Side-chain substitutions in a minibinder against a Lentisphaerota transcriptional repressor

A methionine at the end of a target loop, just ahead of a pair of prolines, marked this site on a transcriptional repressor from a Lentisphaerota bacterium. Several arginines lay around it. No experimental data were used, and all structures and binding outcomes here were computed.

Target, possibly one domain of the protein: MAKEQSQRLLDEAEGYCRRHGLRLTPGRRRVLAMLAERAEAMKAYDLLDSLTRPGERVMPPVVYRALDFWVSHGFVHRIASLNAYVVCGHPLHNHGCQLLICSHCGQALEVCNLRLREAILETARASGFHFEKVALEIHGRCPRCQGRAV

Starting binder, 94 residues: GELREAFLSYFQFFLEQLEKFIEENGKITRDQFDGLQDEAFEEFFNQNPDLYDILLGFDPKEYDEKFEQFAKELKEYDPELYKKFEKLYKLLIQ

The predicted pose of the binder on its target:
Amino acid sequence: MAKEQSQRLLDEAEGYCRRHGLRLTPGRRRVLAMLAERAEAMKAYDLLDSLTRPGERVMPPVVYRALDFWVSHGFVHRIASLNAYVVCGHPLHNHGCQLLICSHCGQALEVCNLRLREAILETARASGFHFEKVALEIHGRCPRCQGRAV
Amino acid sequence: GELREAFLSYFQFFLEQLEKFIEENGKITRDQFDGLQDEAFEEFFNQNPDLYDILLGFDPKEYDEKFEQFAKELKEYDPELYKKFEKLYKLLIQ
Repeated sequence: MAKEQSQRLLDEAEGYCRRHGLRLTPGRRRVLAMLAERAEAMKAYDLLDSLTRPGERVMPPVVYRALDFWVSHGFVHRIASLNAYVVCGHPLHNHGCQLLICSHCGQALEVCNLRLREAILETARASGFHFEKVALEIHGRCPRCQGRAV
Repeated sequence: GELREAFLSYFQFFLEQLEKFIEENGKITRDQFDGLQDEAFEEFFNQNPDLYDILLGFDPKEYDEKFEQFAKELKEYDPELYKKFEKLYKLLIQ
């Protein structure tokens, strides 16, 4: 599951960069690959630690700029409340998807409900706000953690 | 001191990479410029770990400020390198 989905995401990212004249630097590739393999939200610190390899130096400014790159192009979601990052399951198509975050295990599930997105935008417009961005995080308990009752 | 020399060596390396890219492609976008800069940074300091150790002697939050100071002084310190950078930077496509 994770390996096949991870490779498809990397292939999509490579194609996207080629089509849009974007440079897929080694640093950008490494960051996306690590996030794709984990398939769950990673805090920036944990990402830096996981990228550390013998004989190679991790350079935090490059990693943070790579994260910003993938977020801006819709391949990674930033979870603002946790300062964490998770790959987008449906890049290129579903900007403004909702994230369901388990407060117990940290699992993040992406849900792209277009009706919910439109309702949020309508609410903002009805209140006189101009839309700039939508970020919706839903914190709760995933089905696995619900089964782990006291 | 040693920090200035590390920045100067890195900047010379970056400009060589930038010049090579433009010779091969004729132009460069902001994304390509930014990506090349990050690649050059990683490549240079992985190949020059003792120069990277000089950077590690400073708080990472101070790195950008120190590089900015280096850049402001470059015109006086190494005017030929500064002139080369300006020429290449003007080829940047927004």

The starting binder presented mainly its second helix, with part of its third, to target Met59, Val62 and the surrounding arginines. Each mutant was built from and compared with the incumbent, the best design up to that point. All substitutions were in the binder.

Mutant 1. Asp38Gln with Asn46Val gave a much poorer predicted binder. Asp38 had formed a salt bridge with target Arg65 and rested against Val62, while Asn46 had hydrogen-bonded to the backbone of target Arg57. Glutamine lacks the charge and valine the polar group, so either loss could have mattered. The mutant could not be placed reliably on the target, and the starting design stayed.

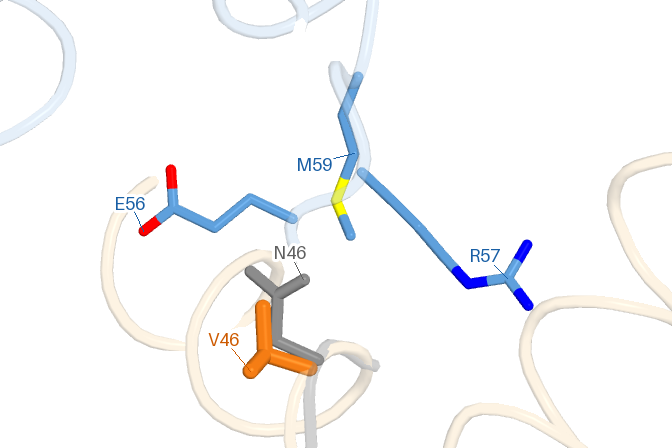
Asn46Val overlaid on the earlier pose near target Glu56, Arg57 and Met59, with the old side chain gray, the new one orange and target residues blue. Only one of the repeated predictions is pictured each time, with dashes for its possible hydrogen bonds; the text follows the consensus of the predictions, so the two can differ.

Mutant 2. Thr29Ser and Asp31Arg were together computed to be strongly unfavorable, leaving the binding mode uncertain. Thr29 had only grazed target Gly21. Asp31 had lain against target Leu22, hydrogen-bonded to the Arg23 backbone and paired with Arg28. Reversing its charge beside that arginine seemed the likelier cause, though neither substitution was tested alone.

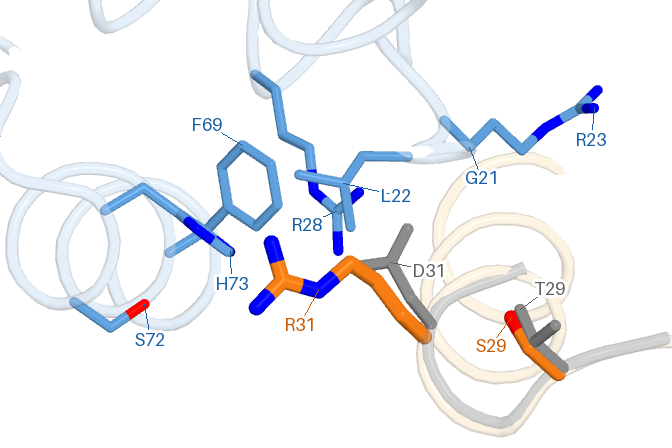
Asp31Arg and Thr29Ser overlaid on the earlier pose, with target Gly21, Leu22, Arg23 and Arg28.

Mutant 3. Leu36Val plus Glu42Ala was predicted to be highly deleterious. Leu36 had made marginal contact with target Arg23, whereas Glu42 had bridged to target Arg30 and leaned on Met59 and Val62. Alanine offers neither reach nor a polar tip, and valine favors helices less than leucine does. With no dependable model of the complex, these remained possible explanations.

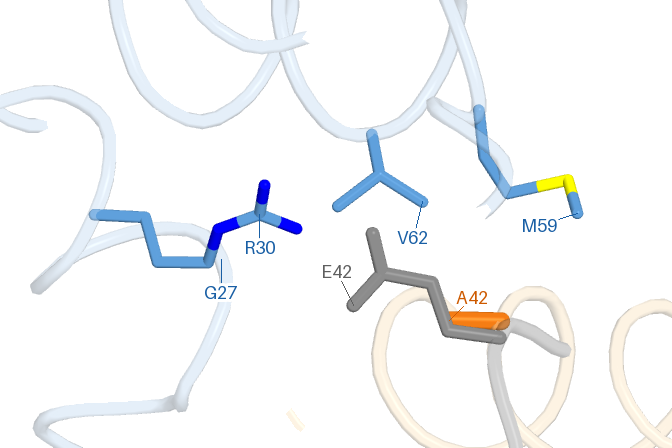
Glu42Ala with target Gly27, Arg30, Met59 and Val62.

Mutant 4. Combining Gly35Gln with Tyr52Gln produced a far poorer predicted binder with no well-defined placement. Gly35 had sat just within reach of target Arg23, Thr25 and Arg28, where a side chain might have lacked room. Tyr52 had covered target Arg57 and Met59 with an aromatic ring, a broad surface that glutamine cannot supply.

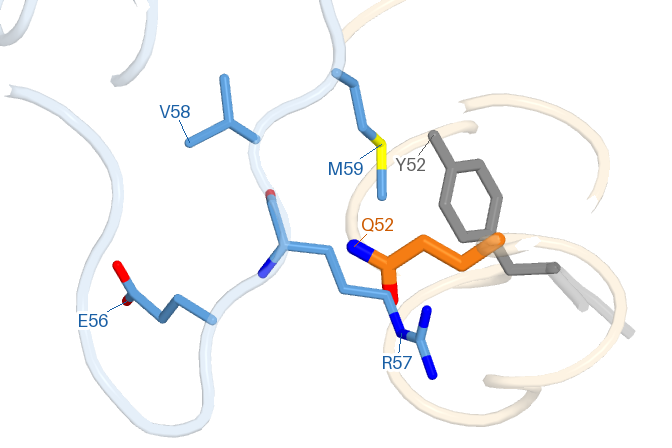
Tyr52Gln overlaid on the earlier pose, with target Glu56, Arg57, Val58 and Met59.

Mutant 5. Gln37Arg, Phe41Met, Asn46Gln and Leu56Val were jointly predicted to be beneficial. Met41 kept the contacts of Phe41 with target Met59 and Val62 and added Pro61, perhaps because its flexible chain fitted that nonpolar patch. The longer Gln46 hydrogen-bonded to the backbone of target Gly55 as well as Arg57, and its own backbone also bonded to Arg57. Arg37 settled against target Arg65 despite their like charges, where Gln37 had made no steady contact, and Val56 remained peripheral. Elsewhere, binder Leu36 and Leu55 gained contacts with target Arg23 and Met59, respectively, while binder Asp53 lost its salt bridge to target Arg57. No substitution could be credited alone, and all four entered the new incumbent.

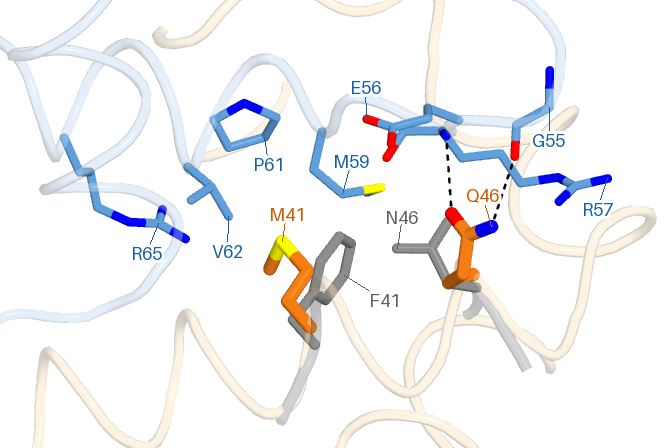
Phe41Met and Asn46Gln with target Gly55, Arg57, Met59, Pro61 and Val62.

Mutant 6. Asp34Ser with Arg37Glu was computed to be unfavorable, and the incumbent was kept. Ser34, like the aspartate, only brushed target Arg28. Glu37 might have been expected to attract target Arg65, but it hardly reached it and gave up the packing of Arg37. Binder Leu36 also lost its packing on target Arg23, and Gln46 its main-chain hydrogen bond to target Arg57. Removing a like-charge pair was thus not enough to help this mutant.

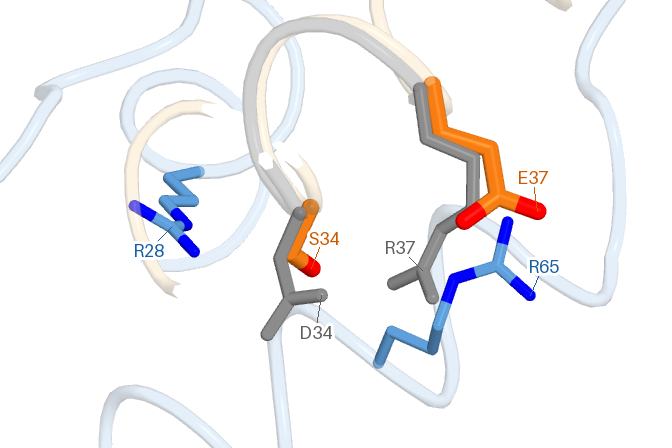
Arg37Glu and Asp34Ser with target Arg28 and Arg65.

Mutant 7. Glu42Gln with Lys72Gln yielded a better predicted binder. Glu42 had paired with target Arg30 and touched Val62. Gln42 instead hydrogen-bonded to the backbone of target Arg57 and Met59 and lay against Val58 and Met59. An amide can donate hydrogen bonds as well as accept them, which plausibly suited this loop. Position 72 had no steady target contact in either form, so Gln42 was the likelier contributor, though it was not isolated. Binder Asp38 gained packing on target Arg65, and binder Pro60 on the target's Pro60 and Pro61. In exchange, binder Met41 lost contact with target Pro61, Leu55 with target Met59, and Tyr52 lost a hydrogen bond to the target's Val58 backbone. Both substitutions were carried forward.

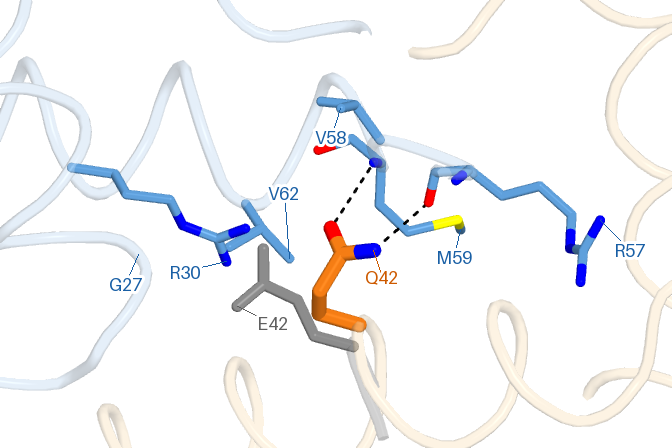
Glu42Gln with target Arg30, Arg57, Val58, Met59 and Val62.

Mutant 8. Met41Glu, Phe45Ile, Gln46Glu and Pro49Glu were predicted to be severely deleterious as a set, and no trustworthy binding mode emerged. Met41 and Phe45 had both covered target Met59, Gln46 had bonded to the target loop's backbone, and Pro49 had rested on target Arg57. Likely costs included a charge on the nonpolar patch and the loss of the amide donor at 46, next to the acidic target Glu56.

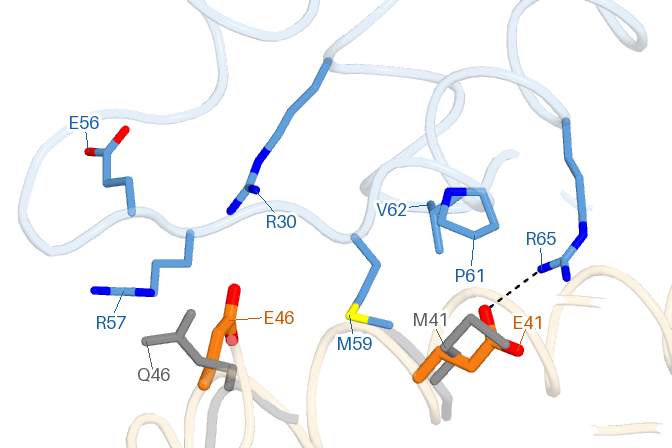
Met41Glu and Gln46Glu with target Glu56, Arg57, Met59 and Val62.

Mutant 9. Gln32Phe, Leu36Phe, Arg37Phe and Met41Glu made a much poorer predicted binder, whose position on the target was unresolved. Aromatic rings replaced side chains beside target Arg23 (Gln32 and Leu36) and Arg65 (Arg37), and may have been too bulky. Glutamate again replaced the methionine facing target Met59 and Val62, where a carboxylate would be costly to bury.

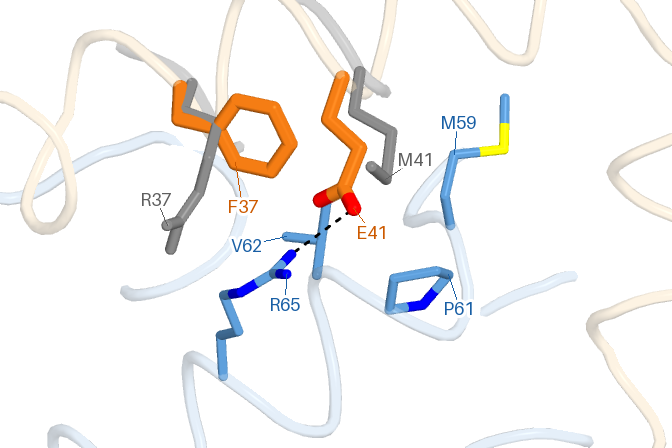
Met41Glu and Arg37Phe with target Met59, Pro61, Val62 and Arg65.

Mutant 10. The combination of Arg37Asp, Asp38Ser, Phe45Trp and Pro49Ala was computed to be very unfavorable. It removed the Asp38 salt bridge to target Arg65, and an aspartate one position earlier did not rescue the design. It also enlarged the ring that had met target Met59 and replaced the proline that had met Arg57. The modelled complex was too uncertain to separate these effects.

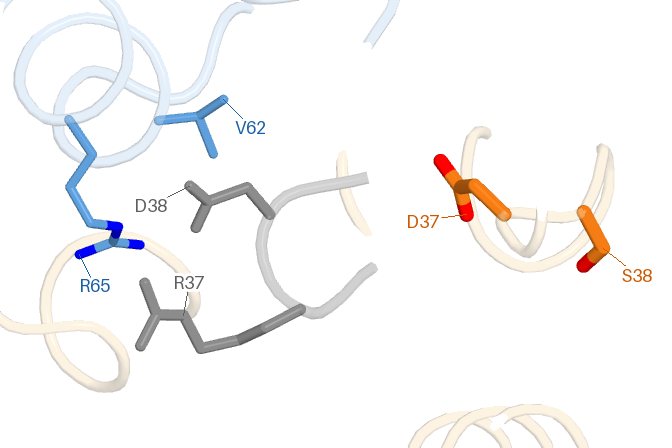
Asp38Ser and Arg37Asp overlaid on the earlier pose, with target Val62 and Arg65.

Mutant 11. With Gln32Leu and Met41Lys, the design became a far poorer predicted binder and lost its defined placement. Gln32 had scarcely met target Arg23, which made the change at 41 the stronger suspect. Lysine is long and flexible like methionine, but would bring a positive charge to target Met59 and Val62, near Arg65. Charges of both signs at 41 had now accompanied large predicted losses.

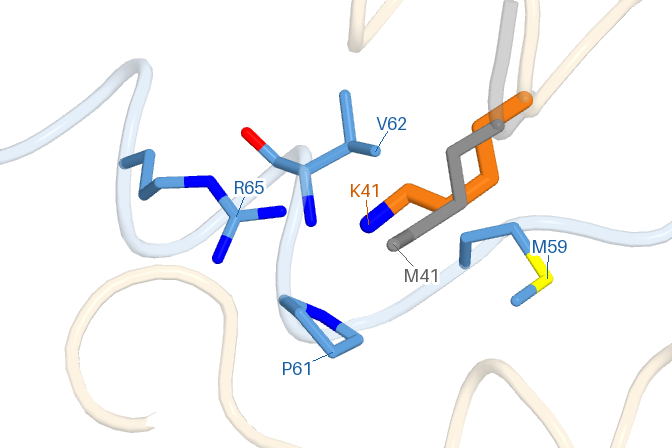
Met41Lys overlaid on the earlier pose, with target Met59, Pro61, Val62 and Arg65.

Mutant 12. Pro60Ala and Phe85Tyr together were predicted to be strongly deleterious. Binder Pro60 had nestled against the target's Pro60 and Pro61, whereas alanine only skimmed target Pro61, Tyr64 and Arg65. Binder Gln42 also lost its packing on target Val58 and Met59, and Gln46 its main-chain bond to target Arg57. The proline ring may have helped seat the binder along the loop. Position 85 had no steady target contact before or after, although an effect on the binder's fold could not be excluded.

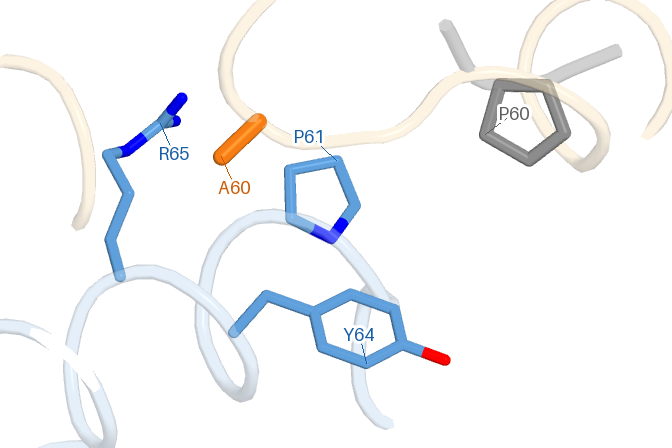
Pro60Ala, with the old binder overlaid on the new pose, beside target Pro61, Tyr64 and Arg65.

Mutant 13. Leu36Trp, Asp38Tyr, Gln42Trp and Phe45Trp were computed to be highly unfavorable in combination, with no credible arrangement of the complex. Leu36 and Phe45 had lain against target Arg23 and Met59, respectively, and tryptophans may have crowded both spots. The other two rings removed the carboxylate that paired with target Arg65 and the amide that bonded to the target loop.

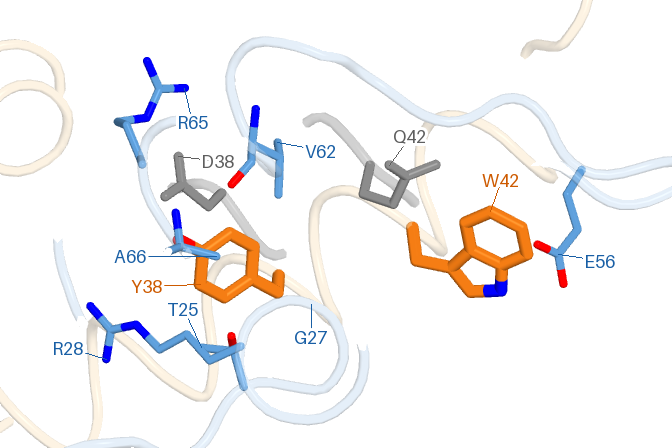
Asp38Tyr and Gln42Trp overlaid on the earlier pose, with target Arg28, Glu56, Val62 and Arg65.

Mutant 14. Gln32Glu, Gly35His, Glu39Arg and Pro49Gln resulted in a much poorer predicted binder that could not be positioned with confidence. Glu39 had formed a salt bridge with target Arg23 and lain along Thr25 and Pro26, so arginine probably turned attraction into repulsion, which the nearby Glu32 did not offset. His35 added bulk close to the same target segment, and Gln49 replaced the ring that had touched target Arg57.

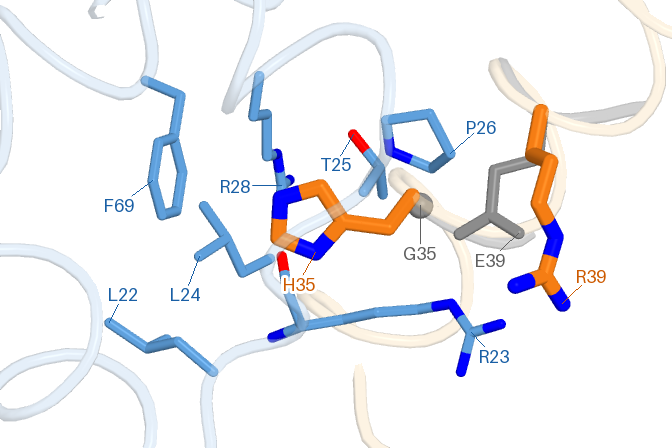
Glu39Arg and Gly35His overlaid on the earlier pose, with target Arg23, Thr25, Pro26 and Arg28.

Mutant 15. Gln47Glu with Pro49Gly was predicted to be deleterious. Neither residue at 47 held a target contact. Pro49 had rested on target Arg57, which glycine hardly reached, and glycine may also have loosened the binder's third helix. Binder Met41, Tyr52 and Tyr63 gained contacts with target Pro61, Val58 and Pro60, respectively. These apparently did not make up for packing lost by binder Asp38, Gln42 and Pro60 on target Arg65, Val58 and Pro61.

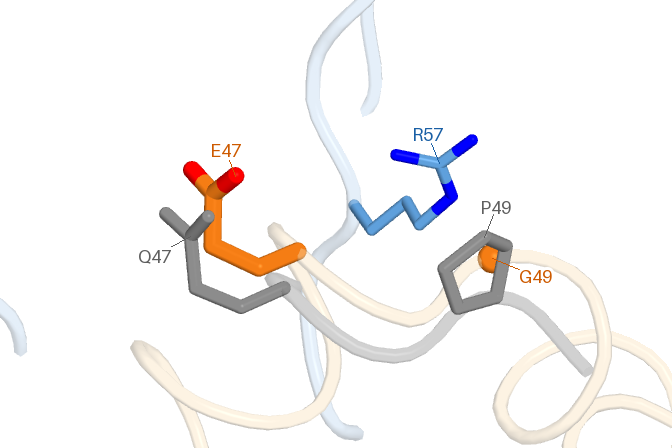
Pro49Gly and Gln47Glu with target Arg57.

Mutant 16. Asp31Glu plus Tyr52Asp was computed to be strongly unfavorable, and the binding mode was again undetermined. Glutamate kept the charge of Asp31, but its extra length may have disturbed the fit to target Leu22, Arg23 and Arg28. Aspartate at 52 removed the aromatic cover from target Arg57 and Met59, which could have accounted for the loss by itself.

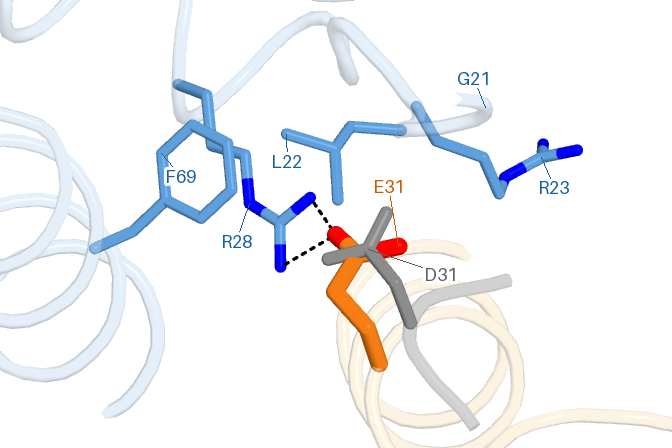
Asp31Glu with target Gly21, Leu22, Arg23 and Arg28.

Mutant 7 was the best design overall, a far better predicted binder than the start, with a confidently modelled interface. It carried Gln37Arg, Phe41Met, Glu42Gln, Asn46Gln, Leu56Val and Lys72Gln.

Final binder: GELREAFLSYFQFFLEQLEKFIEENGKITRDQFDGLRDEAMQEFFQQNPDLYDILVGFDPKEYDEKFEQFAQELKEYDPELYKKFEKLYKLLIQ

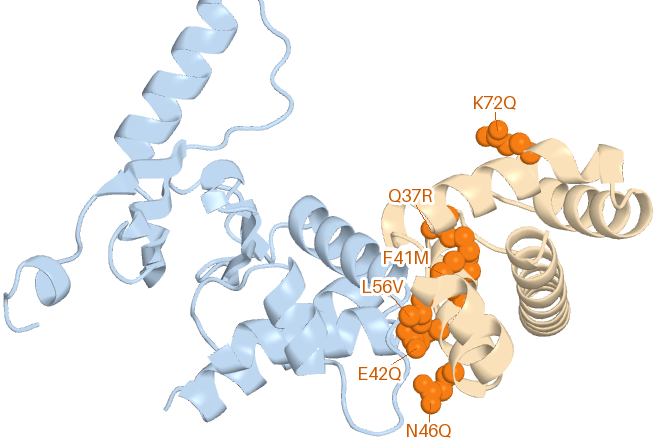
The final complex, with the target pale blue, the binder pale orange and side chains that differ from the start as orange spheres.

The predictions favored an uncharged center flanked by acidic side chains. Binder Met41, Phe45, Tyr52 and Tyr63 surrounded target Met59, while binder Pro60 met the target's proline pair and Pro49 met target Arg57. Glutamines at binder positions 42 and 46 supplied amides for the target backbone between Gly55 and Met59. Binder Asp31, Asp38 and Glu39 paired with target Arg28, Arg65 and Arg23, respectively, and binder Asp64 also bridged to Arg65. More negative charge was not always favored: the best design had traded the acid at 42 for an amide and kept an arginine at 37.

Because substitutions were always made in groups, the preferences at single positions were inferences. On that basis, the predictions favored keeping the acids at 31, 38 and 39, both prolines and the rings at 45 and 52. They argued against a charge at 41, a bulky residue in place of Gly35, and larger aromatic side chains along the binder's second helix.